Interviewer: What is the starting design, and how does it sit on its target, a DUF732 domain-containing protein?

The target sequence is: MRVTASLATLLILVGCGSSEDENKLTTKDKAYVKVVREEITGVQDMSDEKLVALAITACEVSSSGENFFETIRKISAYNLTESDASYLTGAAFAAYCPENLEKLDQ

The starting nanobody (VHH) is: QWQLVESGGGLVQAGGSLRLSCTASGFTEPINLMGWYRQTAGNEREWVAFIFREVLAVYADSVKGRFTISRDNAKNTVYLQMNSLKPEDTAVYYCAAAVINPNGKRHWGQGTPVTVSS

Folding the sequences together gives this model.
Amino acid sequence: MRVTASLATLLILVGCGSSEDENKLTTKDKAYVKVVREEITGVQDMSDEKLVALAITACEVSSSGENFFETIRKISAYNLTESDASYLTGAAFAAYCPENLEKLDQ
Amino acid sequence: QWQLVESGGGLVQAGGSLRLSCTASGFTEPINLMGWYRQTAGNEREWVAFIFREVLAVYADSVKGRFTISRDNAKNTVYLQMNSLKPEDTAVYYCAAAVINPNGKRHWGQGTPVTVSS
């Protein structure tokens, strides 16, 4: 009989707030969110942090080899029209991964 | 037919300043993104600065603190104020513009040469 030892730390969950993470938005993050919210109506229910995370997702999808069309398609799965997803993706590239702007030419 | 017209390039001594301008015309949809690339002989174009709408400005590390991008939407014109110029900034500078939609493409100006002499 073999006993597998797992390092499990017992954490006492005492009502720890997580609002501190909201305060880590950079000036660039805030400008990105402003641009996206001014143009896209489909993101009103997303938090600022989720919008930035979605921008990073767009950059990651594009950098993995997907073309612009495929990146937009994947972003539109977050309940966005193709038009809104393309706008968000373009803003994300400009803000966080400008090297991916060449994908617009494809 | 769309057009991007650059101006403001030229010869300047190191430590000097230039202001580039690029005016867009003939686009049938709003231009979301305008910016600048530069290219030296034998190299790929590299991005320098972008502005999304009038708000989100982003700079390459090599130009931060020295270059400022701005945009006048009423004139569909983007500006690049280049201060504290170095010989390494010598390149052909290209205006770029994009209408962001599923069929969007980058559009290019013809380029404006900038030479920074030591």

Designer: Every structure and binding outcome here is computed rather than measured. Numbering runs sequentially along each chain, not by an antibody scheme.

The nanobody lies across a mostly helical surface. Its CDR2 residues F52, V55 and L56 cover a patch around target A31, V35 and A91, while R53 pairs with target E38 and E39. Binder L33, W47 and F50 gather around target P98 and L101. From CDR3, I100 meets target Y87 and G90, and R106 reaches target L101, E102 and D105.

Interviewer: The first round tries N32→L in CDR1. What happens?

Designer: The variant is expected to be a far weaker binder than the start, which remains our reference, the best design so far. The asparagine only grazes target Y87, yet with leucine the nanobody has no reliable placement. So light a contact doesn't explain the loss.

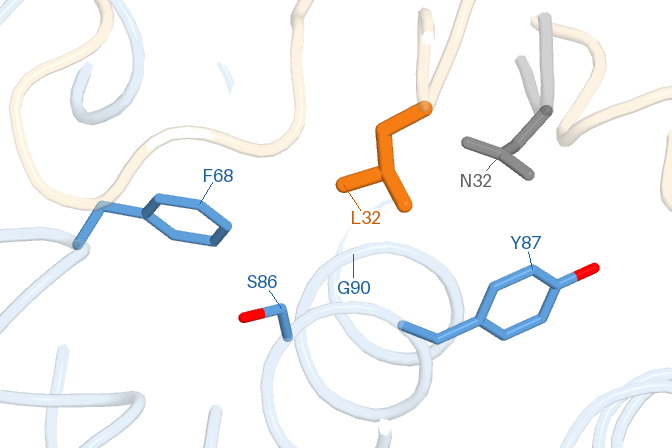
N32→L near target F68, S86, Y87 and G90, with the old side chain gray, the new one orange and target residues blue. Dashes in these pictures mark polar contacts in a single prediction; some don't hold up in repeat predictions, and the text doesn't count them.

Interviewer: And I100→F in CDR3?

Designer: This is expected to be a stronger binder, and it becomes the reference. Phenylalanine keeps target Y87 and G90 and adds A91 and L104, while binder residues 100 and 101 gain backbone hydrogen bonds to target S86. The larger ring probably fills this hydrophobic patch better, outweighing lost CDR2 contacts such as R53's hydrogen bond to target Y87.

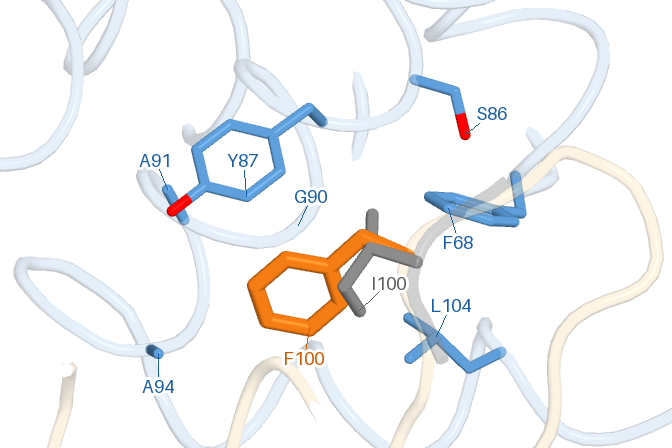
I100→F among target F68, S86, Y87, G90, A91, A94 and L104.

Interviewer: What about G104→I, further along that loop?

Designer: We expect a weaker binder, so glycine stays. Where glycine skims target L104, isoleucine presses against it and target F68 and F69. But binder L33, F50 and R106 lose contact with target A94, P98 and L101, respectively, suggesting that the bulky branch disturbs the fit elsewhere.

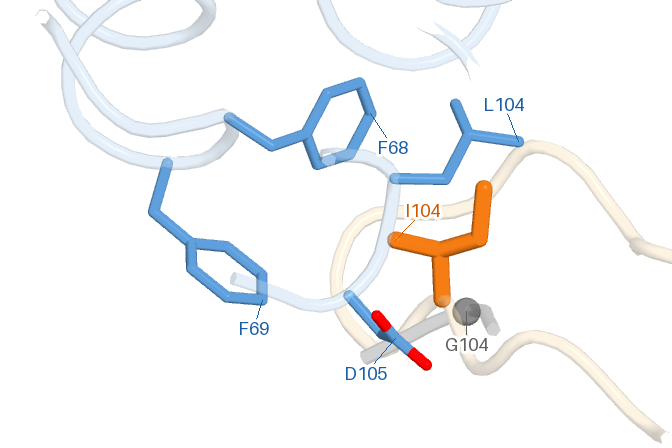
G104→I beside target F68, F69, L104 and D105.

Interviewer: How does N32→L fare with F100 present?

Designer: Again a far weaker binder is expected, and the substitution is dropped. In this reference the asparagine rests against target Y87, while leucine leaves the binding arrangement uncertain. The small polar side chain may help shape CDR1.

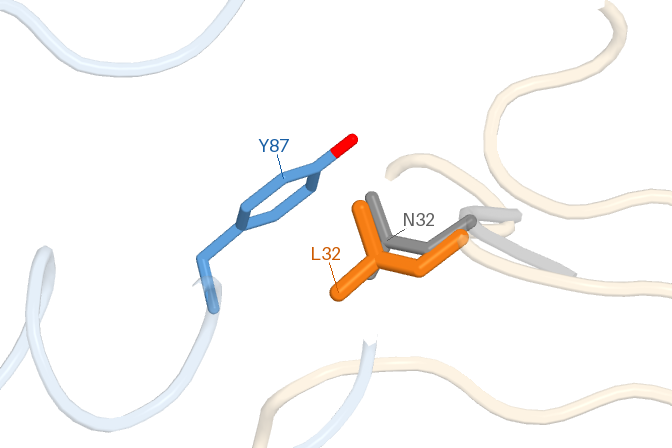
N32→L near target Y87, with the variant laid onto the earlier design's pose.

Interviewer: What does F100→L do?

Designer: It is expected to make a weaker binder. Leucine holds target Y87, G90 and the backbone bond to S86, but misses A91 and L104. Binder N101 and P102 also let go of target S86. Being hydrophobic seems insufficient without the ring's reach, and F100 is kept.

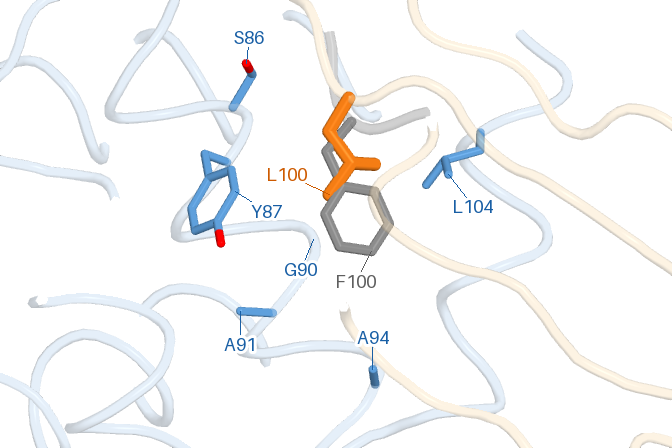
F100→L with target S86, Y87, G90, A91, A94 and L104.

Interviewer: And R53→K in CDR2?

Designer: Predicted binding is about the same, so the reference keeps arginine. Arginine touches target V35 and forms salt bridges with E38 and E39, whereas lysine engages only E39. The extra contacts apparently add little.

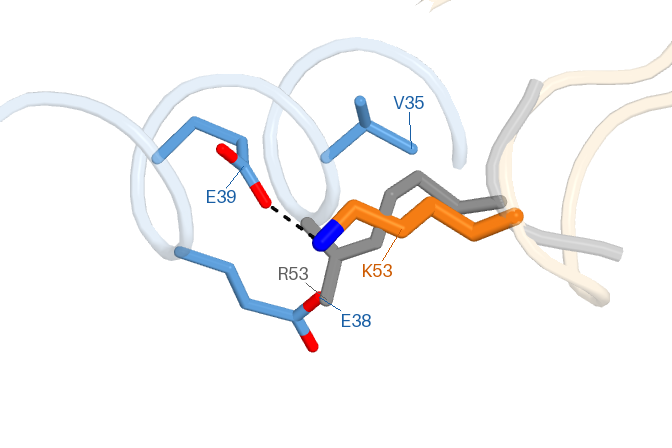
R53→K facing target V35, E38 and E39.

Interviewer: What comes of L56→I, also in CDR2?

Designer: It should be a comparable binder, and leucine stays. Isoleucine retains target A31 and Y32 and adds K28 and A95. This helical patch seems to accept either branched hydrophobic shape, and added contacts don't guarantee a gain.

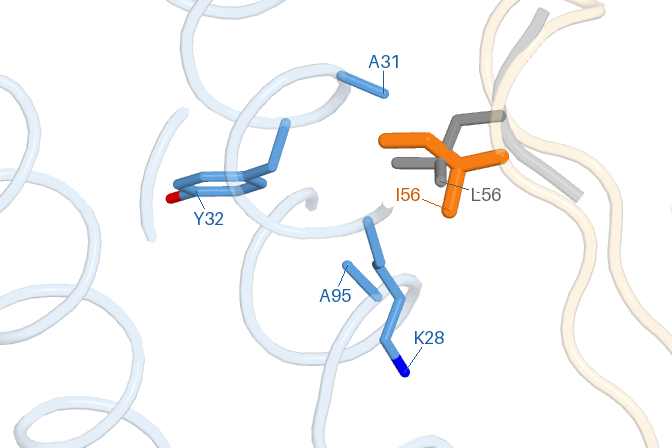
L56→I against target K28, A31, Y32 and A95.

Interviewer: How about L33→D in CDR1?

Designer: That is expected to be a much weaker binder, and it is set aside. Leucine nestles against target A94 and L101; with aspartate, no dependable complex emerges. A charge there would probably shed water without finding a polar partner.

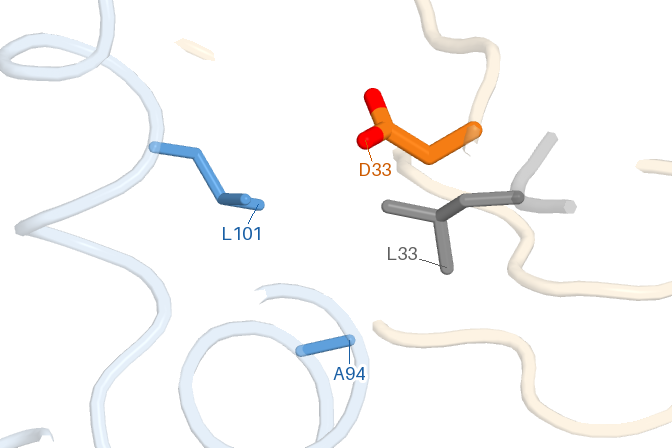
L33→D next to target A94 and L101.

Interviewer: Back in CDR3, what about F100→H?

Designer: The prediction is a far weaker binder, so phenylalanine remains. Of its target partners, histidine keeps only Y87. The nanobody shifts, and binder N32 and L33 lose their contacts. A smaller, more polar ring appears ill suited to this largely nonpolar patch.

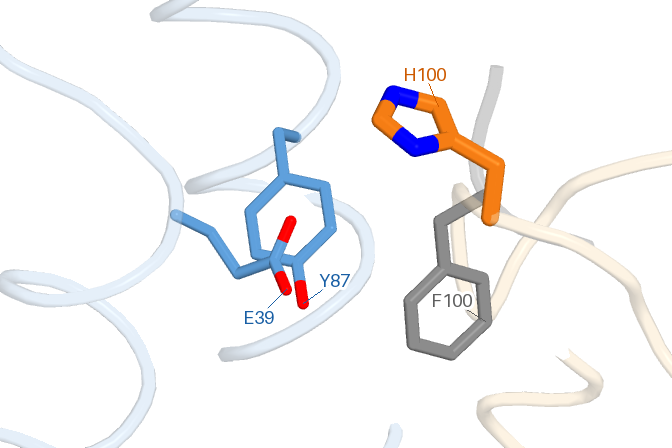
F100→H with target E39 and Y87, the old binder laid onto the new pose.

Interviewer: What happens with F50→E in CDR2?

Designer: Expected binding hardly changes, and the reference stands. Phenylalanine lies against target P98 and L101, while glutamate merely brushes L101. Binder L33, F100 and N101 also lose contacts, but F52, R53 and L56 gain some with target G90, Y87 and A95, which may compensate.

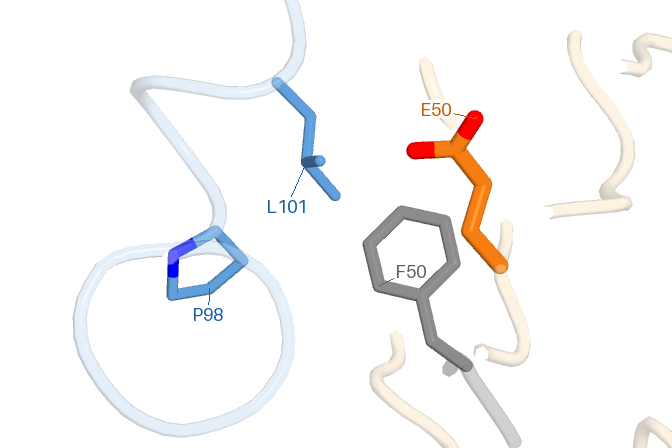
F50→E beside target P98 and L101.

Interviewer: And A57→T in the same loop?

Designer: A stronger binder is expected, making this the new reference. Neither alanine nor threonine steadily touches the target. Nearby, binder F52, V55 and L56 pick up target G90, K34 and V35, while binder L33 loses target A94 and F100 loses target Y87 and A91. Threonine may adjust how CDR2 sits, but the contacts don't settle the cause.

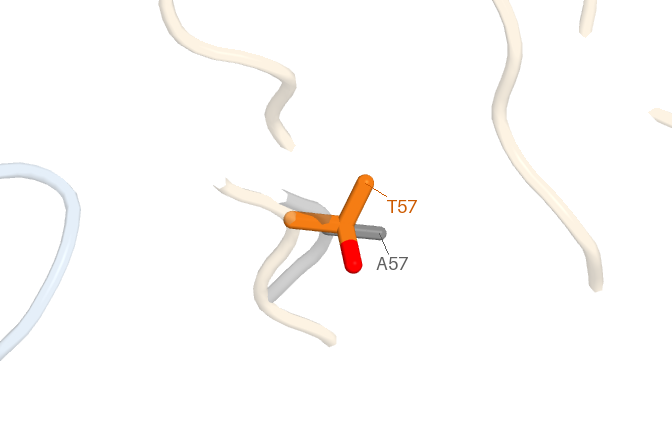
A57→T, with no target residue close enough to be drawn.

Interviewer: What does K105→M do in CDR3?

Designer: It is expected to be an equally good binder, more or less, and isn't carried forward. Both side chains just skim target L104, so this position seems peripheral. Binder R53 loses its salt bridge to target E39 at no evident cost.

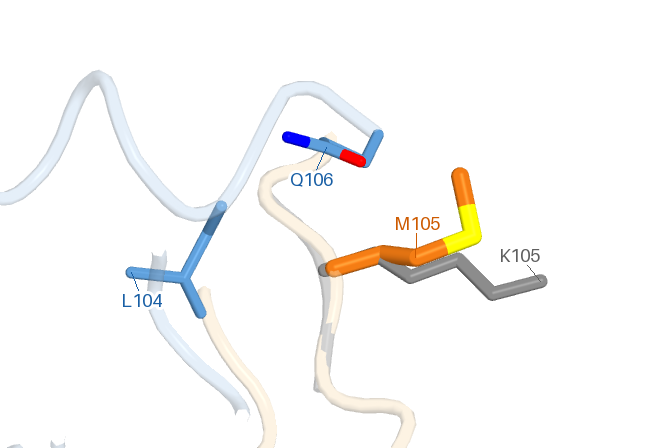
K105→M near target L104 and Q106.

Interviewer: How does R53→G turn out?

Designer: Neither a stronger nor a weaker binder is expected, and arginine stays. Glycine gives up the contact with target V35 and the salt bridge to E39. Together with the lysine result, this suggests that the charge pairing is dispensable, perhaps because water competes for those groups.

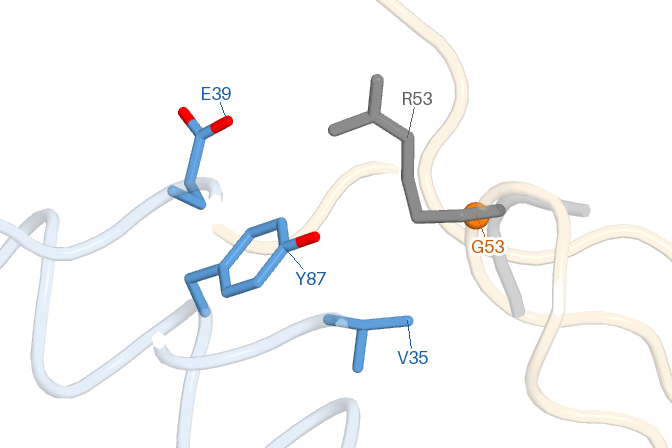
R53→G with target V35, E39 and Y87.

Interviewer: And L33→I in CDR1?

Designer: This variant is expected to be a far weaker binder, so leucine is retained. Isoleucine touches target A94 instead of L101. Binder F52, V55 and L56 lose the contacts that arrived with T57, although F100 and P102 gain others. Branching closer to the backbone may alter the nanobody's seating, so shape seems to matter here as well as hydrophobicity.

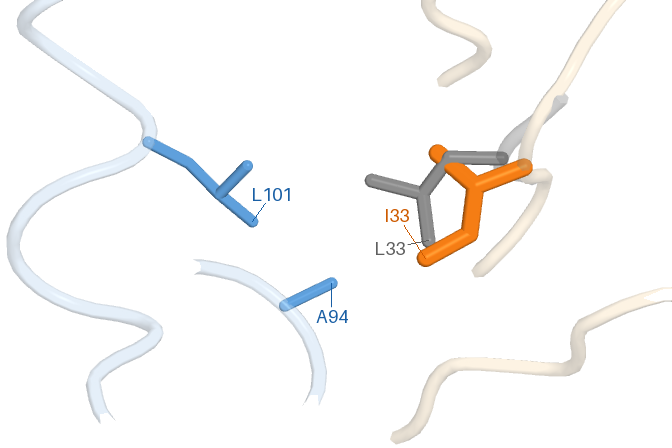
L33→I alongside target A94 and L101.

Interviewer: What about G104→K in CDR3?

Designer: Lysine is expected to give a weaker binder, leaving the reference unchanged. Glycine lightly touches target F68 and L104, while lysine finds no lasting partner, and binder V55 and R106 lose target K34 and L101. A long, charged chain probably suits these nonpolar neighbors poorly.

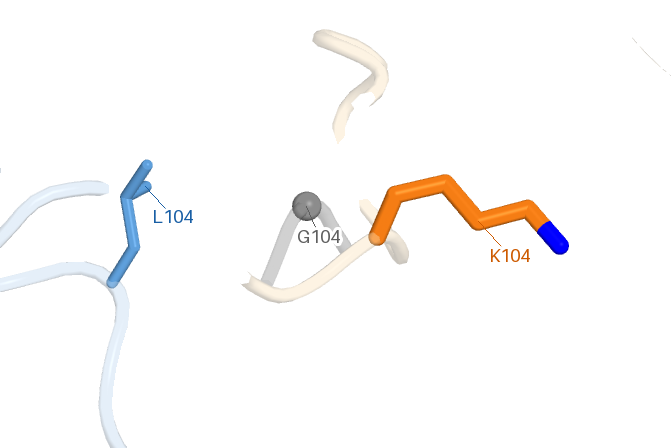
G104→K near target L104.

Interviewer: And G104→A?

Designer: Here we expect a stronger binder, which takes over as the reference. Alanine turns the glancing touch on target F68 into close contact. Binder F100 and N101 regain their backbone hydrogen bonds to target S86, though F100 loses target L101. A methyl group seems to fit where isoleucine and lysine are too large, and it may also steady the loop.

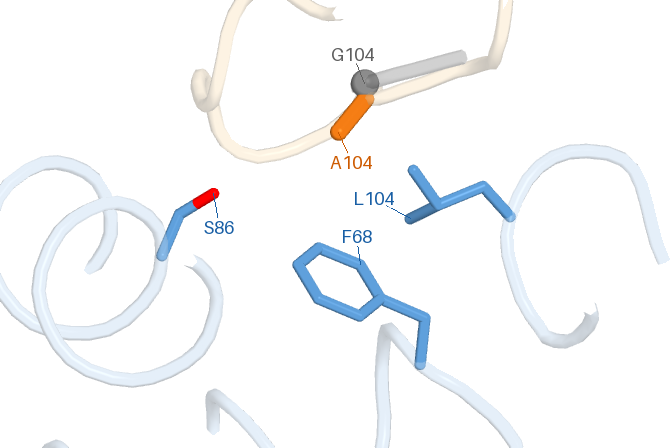
G104→A with target F68, S86 and L104.

Interviewer: What is the result of F100→V?

Designer: It is expected to be a weaker binder, so phenylalanine stays. The ring sits snugly against target F68, S86, G90 and L104, which valine scarcely reaches. Binder N101 loses its bond to target S86, and A104 parts from target F68. Valine is probably too short to anchor the loop.

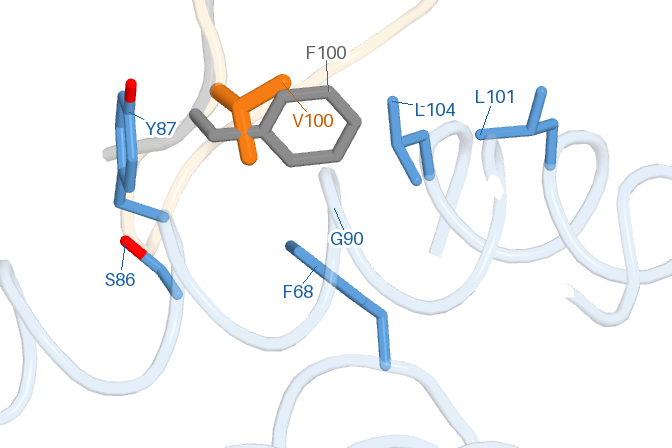
F100→V among target F68, S86, Y87, G90, L101 and L104.

Interviewer: Which design comes out best overall?

Designer: The one carrying A57→T/I100→F/G104→A. It is expected to be a far stronger binder than the start, and its interface is predicted with confidence.

Its sequence is: QWQLVESGGGLVQAGGSLRLSCTASGFTEPINLMGWYRQTAGNEREWVAFIFREVLTVYADSVKGRFTISRDNAKNTVYLQMNSLKPEDTAVYYCAAAVFNPNAKRHWGQGTPVTVSS

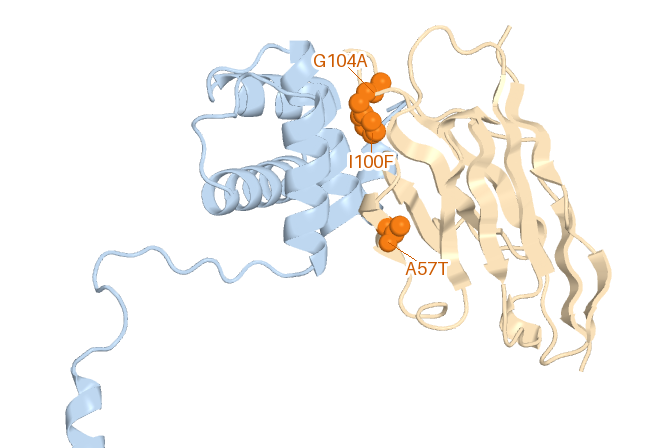
The whole final complex, with the target pale blue, the binder pale orange and side chains that differ from the start as orange spheres.

Interviewer: So what does this target want from a binder?

Designer: The predictions favor closely fitted, nonpolar contact with its helices. In CDR3, that means phenylalanine at 100 against target F68, G90 and L104, a small alanine at 104 beside target F68, and backbone hydrogen bonds to target S86. In CDR1, they favor asparagine at 32 by target Y87 and leucine at 33 on target L101.

In CDR2, F52 and L56 cover the surface around target V35 and A91, and threonine at 57 seems to help indirectly. Binder positions 50, 53, 56 and 105 tolerate the substitutions tried, so the salt bridges from 53 look optional. The predictions argue against leucine at 32, aspartate or isoleucine at 33, smaller or more polar side chains at 100, and bulky or charged ones at 104.